# Maturing a minibinder against release factor glutamine methyltransferase, step by step

Target, release factor glutamine methyltransferase from Bacillota: MLIREVLSEAKKQLATVNGDEHIARILLMDILQIESYQLWADLDTEMSDSDYQTFTAMLNRFVVNHEPVQYIVGFEYFCGRNLIVNEDVLIPRPETEELVYKVLETIDDYFEDYQALDVVDVGTGSGAIAVSVAAEEPRVHMWASDISEAAVAVAKRNAAEFAPGVEFLLGDMTTPFIEAGLKFDILLSNPPYIPDEETVDSLVKENEPHVALFGGNDGLRFYKQILSTASSLLKERSVLAFEIGFDQAERLVAVASEHFPDAIIRVLKDINGKDRMLFVYNNIELIGDADADA

Starting binder, a 90-residue minibinder: MELRKEKERLEKVSKNLTTLSFVLEFLEDFAKEFGDFEEFKELFKEAMENFLAKNPENKEEQKKKFKKFLKYMELRFRFKKRQERYRKRR

Co-folded model of the target and the binder:
């Protein structure tokens, strides 16, 4: 059976569950151990019966069992790396890559003369933020926490491959670091921010851990928890950086202003023009395009 | 990397890149083979022009999607360049 015919057949099956055709190509590239160019160049190549049976079984996990493709293949590409994922962690999102890039730019812009930085990722999940920042910035001593022992286990596997110096504490957000008496130059978080009653995609709701998705009635529970305790974790000259929901900026600026009244607060947009990130700058004089509307 | 060779590879698969989604998916993965954003950008422009010539409907909307994609890829190449800077310091 030609790869082209396999993909055409899979498209029909994926349509029954409103699934993207790209899913079938991900599965084939994993099974055949080939890159995208090879797949597109070789559409008229025959698959072995063994590979076709494997493909059919894997596609049925998505179509019948509603399992995300990333859990089927066991990884998600994030910031240039294949990070291990399974049902114990949120699948890293493209929007979260933008936070990583902005944090690295912030280090370049405001911490260039530092020989070492202490950085923490609260609610680390798969370790996507912590591992990526630590892998790209050798000066960073990275710490990470998660309340889920299973999530910390996944994050440790990713760190072992890409950033072995990351230190993990099991606990609720900021609590383990407060108890340890640690102070940081930068605090990072992509906490759960979906309001408890909000409708989410069924694949996400059925498969990804709810503790990683839902952030209380208004979606702000974890932001308030982190912001209310963060001053005890931060050095005088410091940055907080959060991923936020597109409709949360005004409320989160208010919460952040309450706890950091002398800080400079900026809301940054993603590539789609949606509010996506909140940066809080403590005792840092902004440079460059600091001509914000504030 | 020799840009002519990469353009020939793009031409070989172009008949199979029949939707905007297919073109962008291919280009994102193919970008991994480039170390220089300006070389990738030349390939990207050729792929975009070929697709728009074959698919003239909704040209302005499709151009906006190509533009957003190129901006995203520029961020990725800045990330690659940062990695190379640290390797040279060793």
């Amino acid at each position: 059976m030609l790869i082209r015919e396999v993909l055409s057949e899979a498209k029909k099956q994926l349509a029954t569950v409103n699934g993207d055709e790209h899913i079938a190509r991900i599965l084939l590239m994993d099974i055949l151990q080939i890159e995208s160019y090879q797949l597109w160049a070789d559409l008229d190549t025959e698959m072995s019966d063994s590979d076709y049976q494997t493909f059919t079984a894997m596609l049925n996990r998505f179509v019948v069992n509603h399992e995300p493709v990333q859990y089927i293949v066991g990884f998600e590409y994030f910031c240039g790396r294949n990070l291990i994922v399974n049902e114990d962690v949120l699948i890293p999102r493209p929007e979260t890559e933008e936070l990583v890039y902005k944090v690295l730019e912030t280090i370049d812009d405001y911490f260039e003369d530092y020989q070492a930085l202490d950085v923490v990722d609260v609610g680390t999940g798969s370790g996507a933020i912590a591992v990526s920042v630590a892998a790209e910035e050798p000066r960073v001593h990275m710490w990470a926490s998660d309340i889920s022992e299973a999530a910390v286990a996944v994050a440790k596997r990713n760190a072992a491959e890409f950033a072995p110096g990351v230190e993990f504490l099991l606990g609720d957000m900021t609590t383990p670091f407060i108890e340890a008496g640690l102070k940081f130059d930068i605090l990072l978080s992509n906490p759960p921010y979906i309001p408890d009653e909000e409708t989410v995609d069924s694949l996400v709701k059925e498969n990804e851990p709810h503790v990683a998705l839902f952030g209380g009635n208004d979606g702000l529970r974890f932001y308030k928890q982190i912001l209310s305790t963060a001053s005890s974790l931060l050095k005088e000259r410091s940055v907080l950086a959060f991923e936020i929901g597109f409709d949360q900026a005004e409320r989160l600026v208010a919460v952040a202003s309450e706890h950091f009244p002398d800080a400079i607060i900026r809301v940054l947009k993603d590539i789609n023009g949606k509010d996506r990130m909140l940066f809080v700058y403590n005792n840092i004089e902004l440079i460059g395009d600091a001509d914000a509307d504030a | 990397m020799e840009l002519r060779k990469e353009k020939e590879r793009l031409e070989k698969v172009s008949k199979n890149l029949t939707t905007l989604s297919f073109v962008l998916e291919f280009l994102e993965d193919f970008a991994k083979e480039f170390g220089d954003f300006e070389e990738f950008k030349e390939l990207f422009k050729e792929a975009m022009e070929n697709f728009l010539a074959k698919n003239p409907e909704n040209k302005e909307e499709q151009k906006k999607k190509f533009k957003k994609f190129l901006k995203y890829m520029e961020l990725r190449f800045r990330f690659k360049k940062r990695q190379e800077r640290y390797r040279k310091r060793r």

Every structure and every outcome below is computed; whether a change strengthens or weakens binding is a prediction that no measurement has confirmed.

## Step 1: E6F/R78K/Q83R

It would seem that E6F/R78K/Q83R leaves predicted affinity for the target higher than the starting design's, so all three mutations are carried forward. On helix 1, position 6 has no lasting contact with the target before or after. On helix 4, R78 gives up a salt bridge with the target's E105, and K78 rests on Y101 instead. Q83 hydrogen-bonds to the target's E136; R83 forms a salt bridge with it and also hydrogen-bonds to the backbone of C79, despite lying near the target's R81. Pairing a positive charge with acidic E136 may help, but the three mutations are not separated.

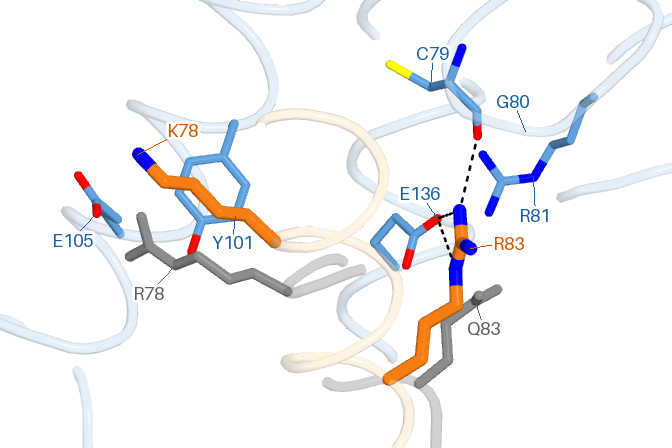
R78K and Q83R on the binder's helix 4, with the old side chains in gray, the new ones in orange, and target residues including Y101, E105 and E136 in blue. The close-ups each come from a single predicted structure, whose polar contacts are dashed; the text follows the consensus of the predictions, so the two can differ.

## Step 2: V13A/E25V/F79S

When V13A/E25V/F79S is introduced, the predicted complex with the target is far weaker, and the best design so far stays as it was. The model gives no reliable placement for this variant, so only the old contacts can be read. V13 on helix 1 touches the target's W40 and A41, E25 on helix 2 forms a salt bridge with R25, and F79 on helix 4 sits against C79, V100, Y101, L104 and E136. All three replacements are smaller, and one also drops a charge, which probably costs contact at several points at once.

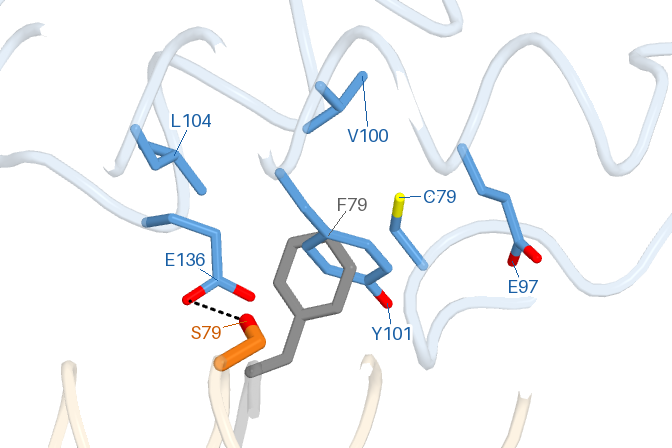
F79S on helix 4, shown with target residues V100, Y101, L104 and E136.

## Step 3: R9K/V13Q/R83S

Our model suggests that R9K/V13Q/R83S hinders recognition of the target, so the best design so far is kept. On helix 1, K9 loses R9's contact with the target's Y37, while Q13 still meets W40 but no longer A41. On helix 4, S83 keeps a hydrogen bond to E136 without the salt bridge, and the unchanged Y72 loses its contacts with P94 and I271. Losing the charge at 83 is one plausible cause; a polar side chain at 13 is another.

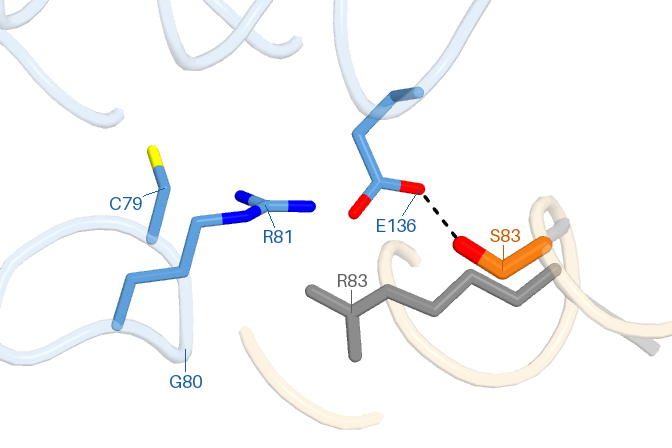
R83S on helix 4, shown with target residues C79, R81 and E136.

## Step 4: R9K/V13I/S21D

Were the binder to take on R9K/V13I/S21D, the predicted result would be about the same binding, so these mutations are not carried forward. K9 again loses Y37. I13 keeps the target's W40 but not A41, much as Q13 does, though it stays greasy. At the start of helix 2, S21 hydrogen-bonds to the target's R25, whereas D21 lies near D20, another acid. The contacts mostly shrink, so they don't explain why the prediction holds level.

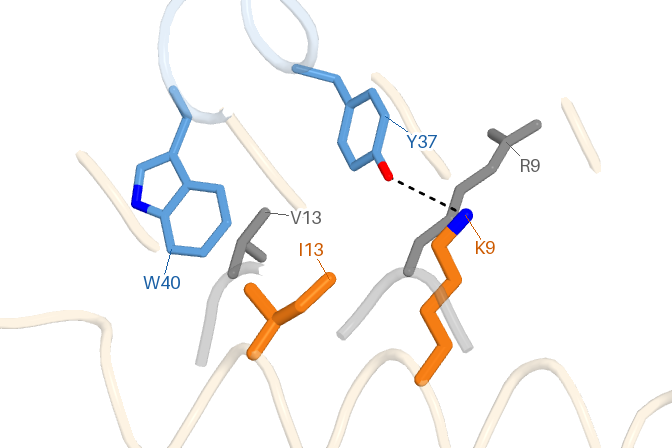
V13I and R9K on helix 1, with the old binder laid onto the new pose and target residues Y37 and W40 shown.

## Step 5: K71Q/F79Y/Y86E

It would seem that K71Q/F79Y/Y86E leaves predicted affinity for the target much lower, and the best design so far stands. All three positions are on helix 4. Q71 still touches the target's I271 but loses the hydrogen bond to its backbone. Y79 gains hydrogen bonds to R81, E136 and the backbone of C79, yet no longer packs against C79 or V100. Y86 hydrogen-bonds to E137 and covers P138; E86 merely sits beside E137. Two acids side by side should repel, a likely part of the loss.

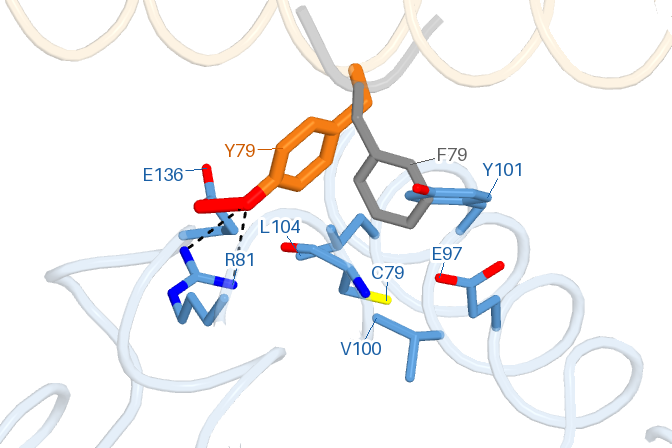
F79Y on helix 4, shown with target residues C79, R81, V100, Y101 and E136.

## Step 6: S21M/R82Q/R83A

When S21M/R82Q/R83A is introduced, the predicted complex with the target is far weaker, so nothing changes in the best design so far. Again the variant has no trustworthy placement. What is at stake is clear from the old contacts: S21's hydrogen bond to the target's R25, R82's salt bridges with D108 and E137, and R83's with E136. Two of the mutations remove positive charge facing target acids, which probably matters, though the step cannot say how much each contributes.

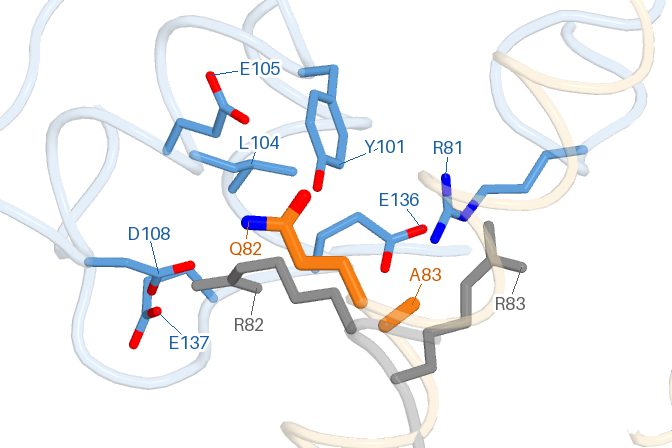
R82Q and R83A on helix 4, with the variant laid onto the earlier design's pose and target residues D108, E136 and E137 among those shown.

## Step 7: R9N/F79Y/R82M

Our model suggests that R9N/F79Y/R82M severely hinders recognition of the target, and the mutations are dropped. No dependable pose is available here either. The old R9 touches the target's Y37, F79 fills a largely greasy patch around V100, Y101 and L104, and R82 bridges to D108 and E137. Methionine cannot replace those charge pairs, which may account for part of the fall.

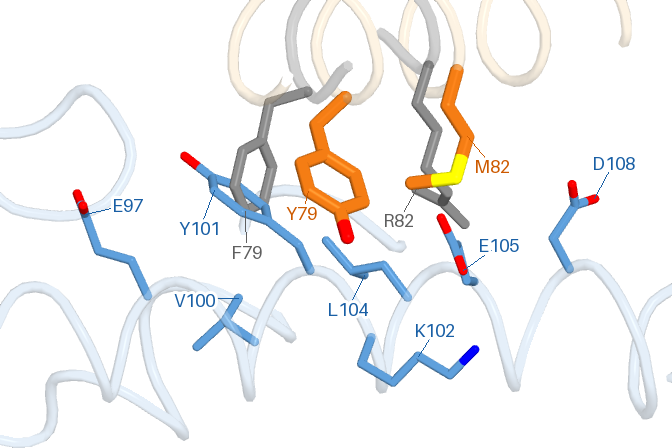
F79Y and R82M on helix 4, shown with target residues V100, Y101, L104 and D108.

## Step 8: F22D

Were the binder to take on F22D, the predicted result would be an improvement in binding, and the mutation is carried forward. F22, on helix 2, lies against the target's R25 and W40. D22 keeps W40 and forms a salt bridge with R25, though it also sits near the acidic E21. Nearby, S21 loses its hydrogen bond to R25, while E25 gains one to S36 and V13 touches Y37. As the only mutation, F22D owns this result; the new charge pair with R25 is the likely reason.

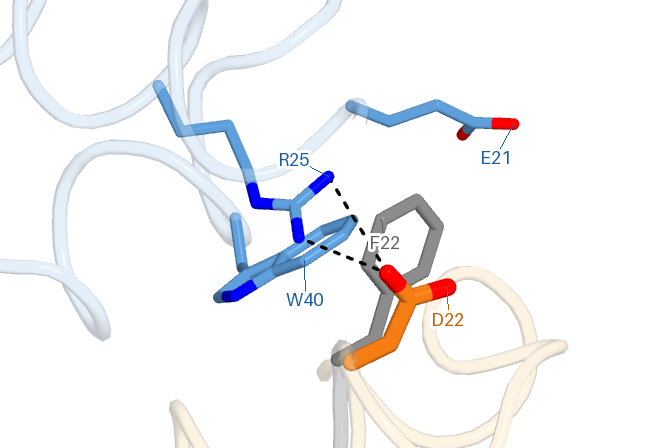
F22D on helix 2, shown with target residues E21, R25 and W40.

## Step 9: R9L/D29S/Y72R

It would seem that R9L/D29S/Y72R leaves predicted affinity for the target higher, so all three mutations join the best design so far. L9 keeps the contact with the target's Y37. On helix 2, S29 retains D29's contact with S36 and hydrogen bond to the backbone of Y37, without an acid near E35. On helix 4, R72 keeps Y72's contacts with P94 and I271, and adds a salt bridge with E98 and a hydrogen bond to the backbone of P94. Better charge matching at 29 and 72 fits the gain, but the credit is shared.

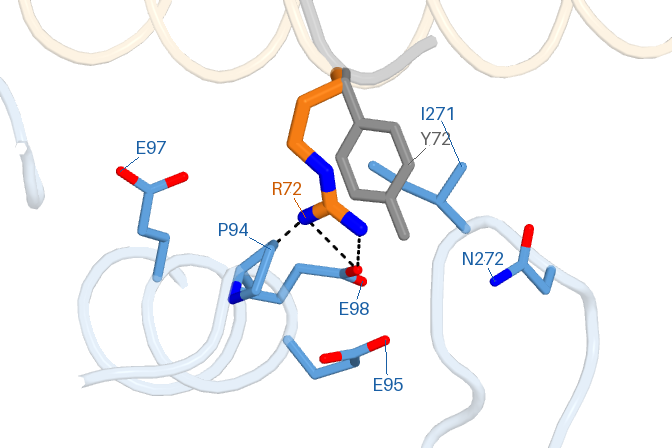
Y72R on helix 4, shown with target residues P94, E98 and I271.

## Step 10: R72L

When R72L is introduced, the predicted complex with the target is weaker, so R72 stays. L72 still meets the target's I271 but loses P94 and the salt bridge with E98. Neighboring L75 also lets go of E97 and E98, and K71 of I271. This mutation is alone, so the loss is its own: a greasy side chain probably cannot make up for arginine's charge beside these acids.

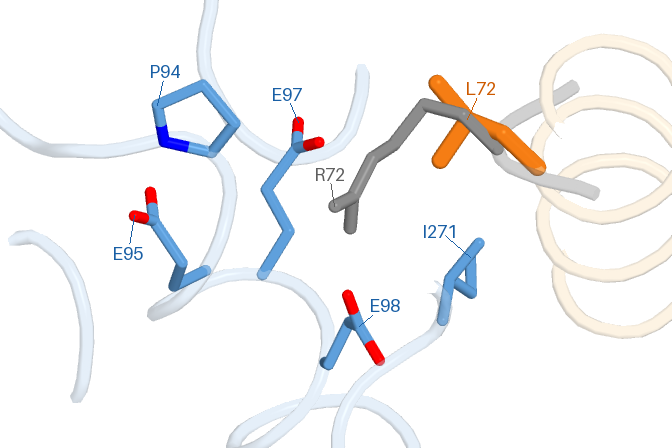
R72L on helix 4, shown with target residues P94, E97, E98 and I271.

## Step 11: L17I/F79M/R83V

Our model suggests that L17I/F79M/R83V greatly hinders recognition of the target, and the best design so far is retained. In the loop after helix 1, I17 keeps L17's contact with W40. M79 holds most of F79's neighbors but not V100. V83 has no lasting contact, so the salt bridge with E136 is gone. That lost charge pair is the plainest suspect, though F79M may contribute.

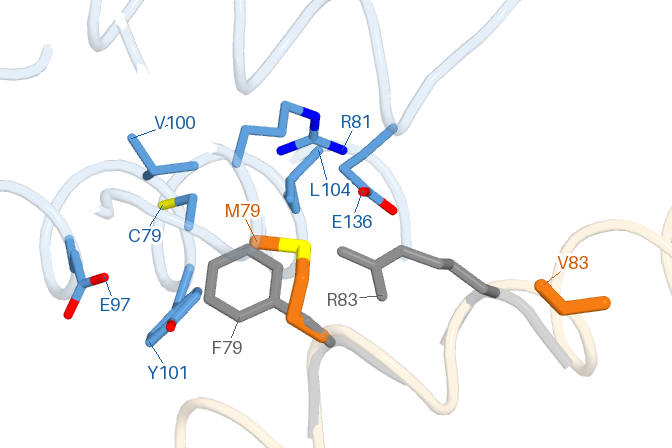
F79M and R83V on helix 4, shown with target residues V100, Y101, L104 and E136.

## Step 12: R76N/F79Y/R83K

Were the binder to take on R76N/F79Y/R83K, the predicted result would be a loss of binding, so none of the three is kept. N76 swaps contact with the target's Y77 for a hydrogen bond to Y101. Y79 hydrogen-bonds to the backbone of Y101 but loses C79, V100 and E136. K83 keeps the positive charge yet makes no contact with E136, leaving it near R81. R72 also loses P94 and E98. It may be that charge at 83 helps only when it actually meets E136.

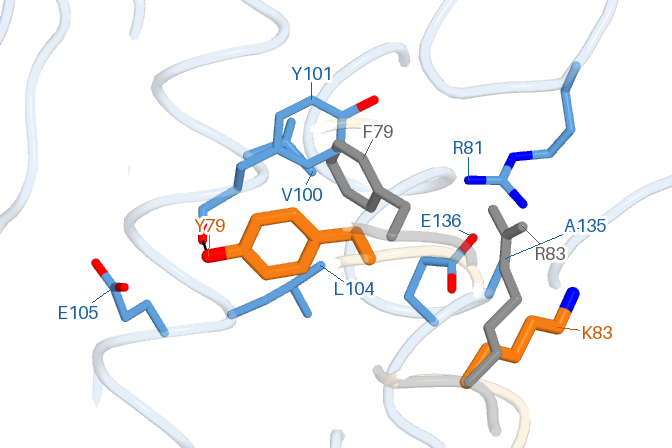
F79Y and R83K on helix 4, shown with target residues R81, V100, Y101 and E136.

## Step 13: D22G/E25R/R82M

It would seem that D22G/E25R/R82M leaves predicted affinity for the target much lower, and the best design so far is unchanged. The binder settles differently. G22 only grazes the target's R25 and W40, and the binder's new R25 only grazes I26 and S36, ending E25's salt bridge with the target's own R25. M82 keeps little more than a brush with D108, although R83 now bridges to that acid. Removing or reversing three well-matched charges probably explains much of the drop.

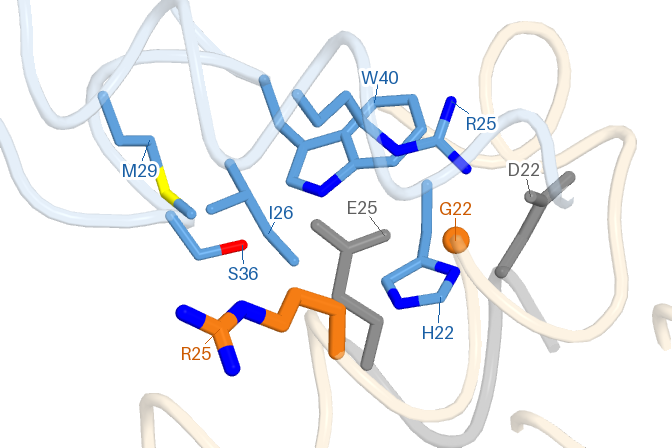
E25R and D22G on helix 2, shown with target residues H22, R25, S36 and W40.

## Step 14: L9M/F79V/R83S

When L9M/F79V/R83S is introduced, the predicted complex with the target is weaker, and the mutations are set aside. M9 has only a faint contact with the target's Y37. V79 still meets Y101, L104 and E136 but not C79 or V100. S83 hydrogen-bonds to E136 without a salt bridge. A smaller side chain at 79 and a missing charge at 83 are both plausible causes.

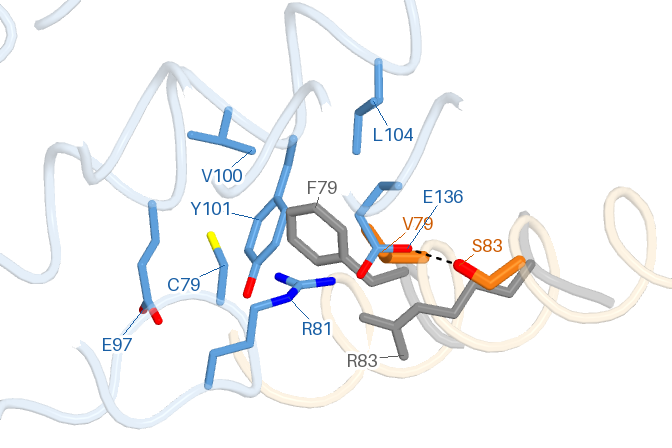
F79V and R83S on helix 4, shown with target residues C79, V100, Y101 and E136.

## The best design overall

The best design is the one reached with R9L/D29S/Y72R, which also carries F22D and E6F/R78K/Q83R. Its predicted binding is far better than the starting design's.

Final binder: MELRKFKELLEKVSKNLTTLSDVLEFLESFAKEFGDFEEFKELFKEAMENFLAKNPENKEEQKKKFKKFLKRMELRFKFKKRRERYRKRR

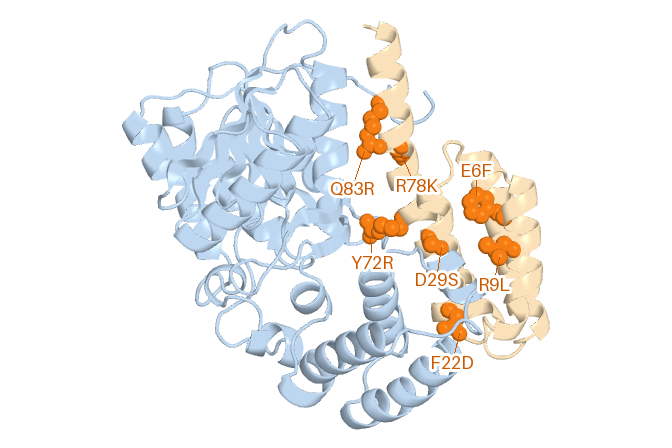
The whole final complex, with the target in pale blue, the binder in pale orange, and the side chains that differ from the start as orange spheres.

## What this target wants from a binder

The predictions favor a helix 4 that sets positive charge against the target's acids. Arginine at 72 has the firmest support, since R72L alone weakens predicted binding. Arginine at 82 and 83 is also favored: every replacement tried from there loses, including lysine at 83, but always alongside other mutations. Between these charges, position 79 appears to want phenylalanine's flat, greasy ring. Tyrosine, serine, methionine and valine all appear only in losing combinations, so the preference is consistent but not isolated.

Helix 2 calls for the opposite charge, facing the target's R25. Aspartate at 22 is supported on its own, and glutamate at 25 is best left alone, as valine and arginine there both accompany large losses. At 29, serine avoids placing an acid near E35, though its share of the gain is unknown.

Helix 1 asks for greasy contact with Y37 and W40. Valine suits position 13, and isoleucine appears in a neutral combination; alanine and glutamine appear only in losing ones. Position 9 looks more forgiving, with leucine in the best design.

Above all, the predictions advise against acids beside E137, greasy substitutes for paired charges, and trimming the side chain at 79.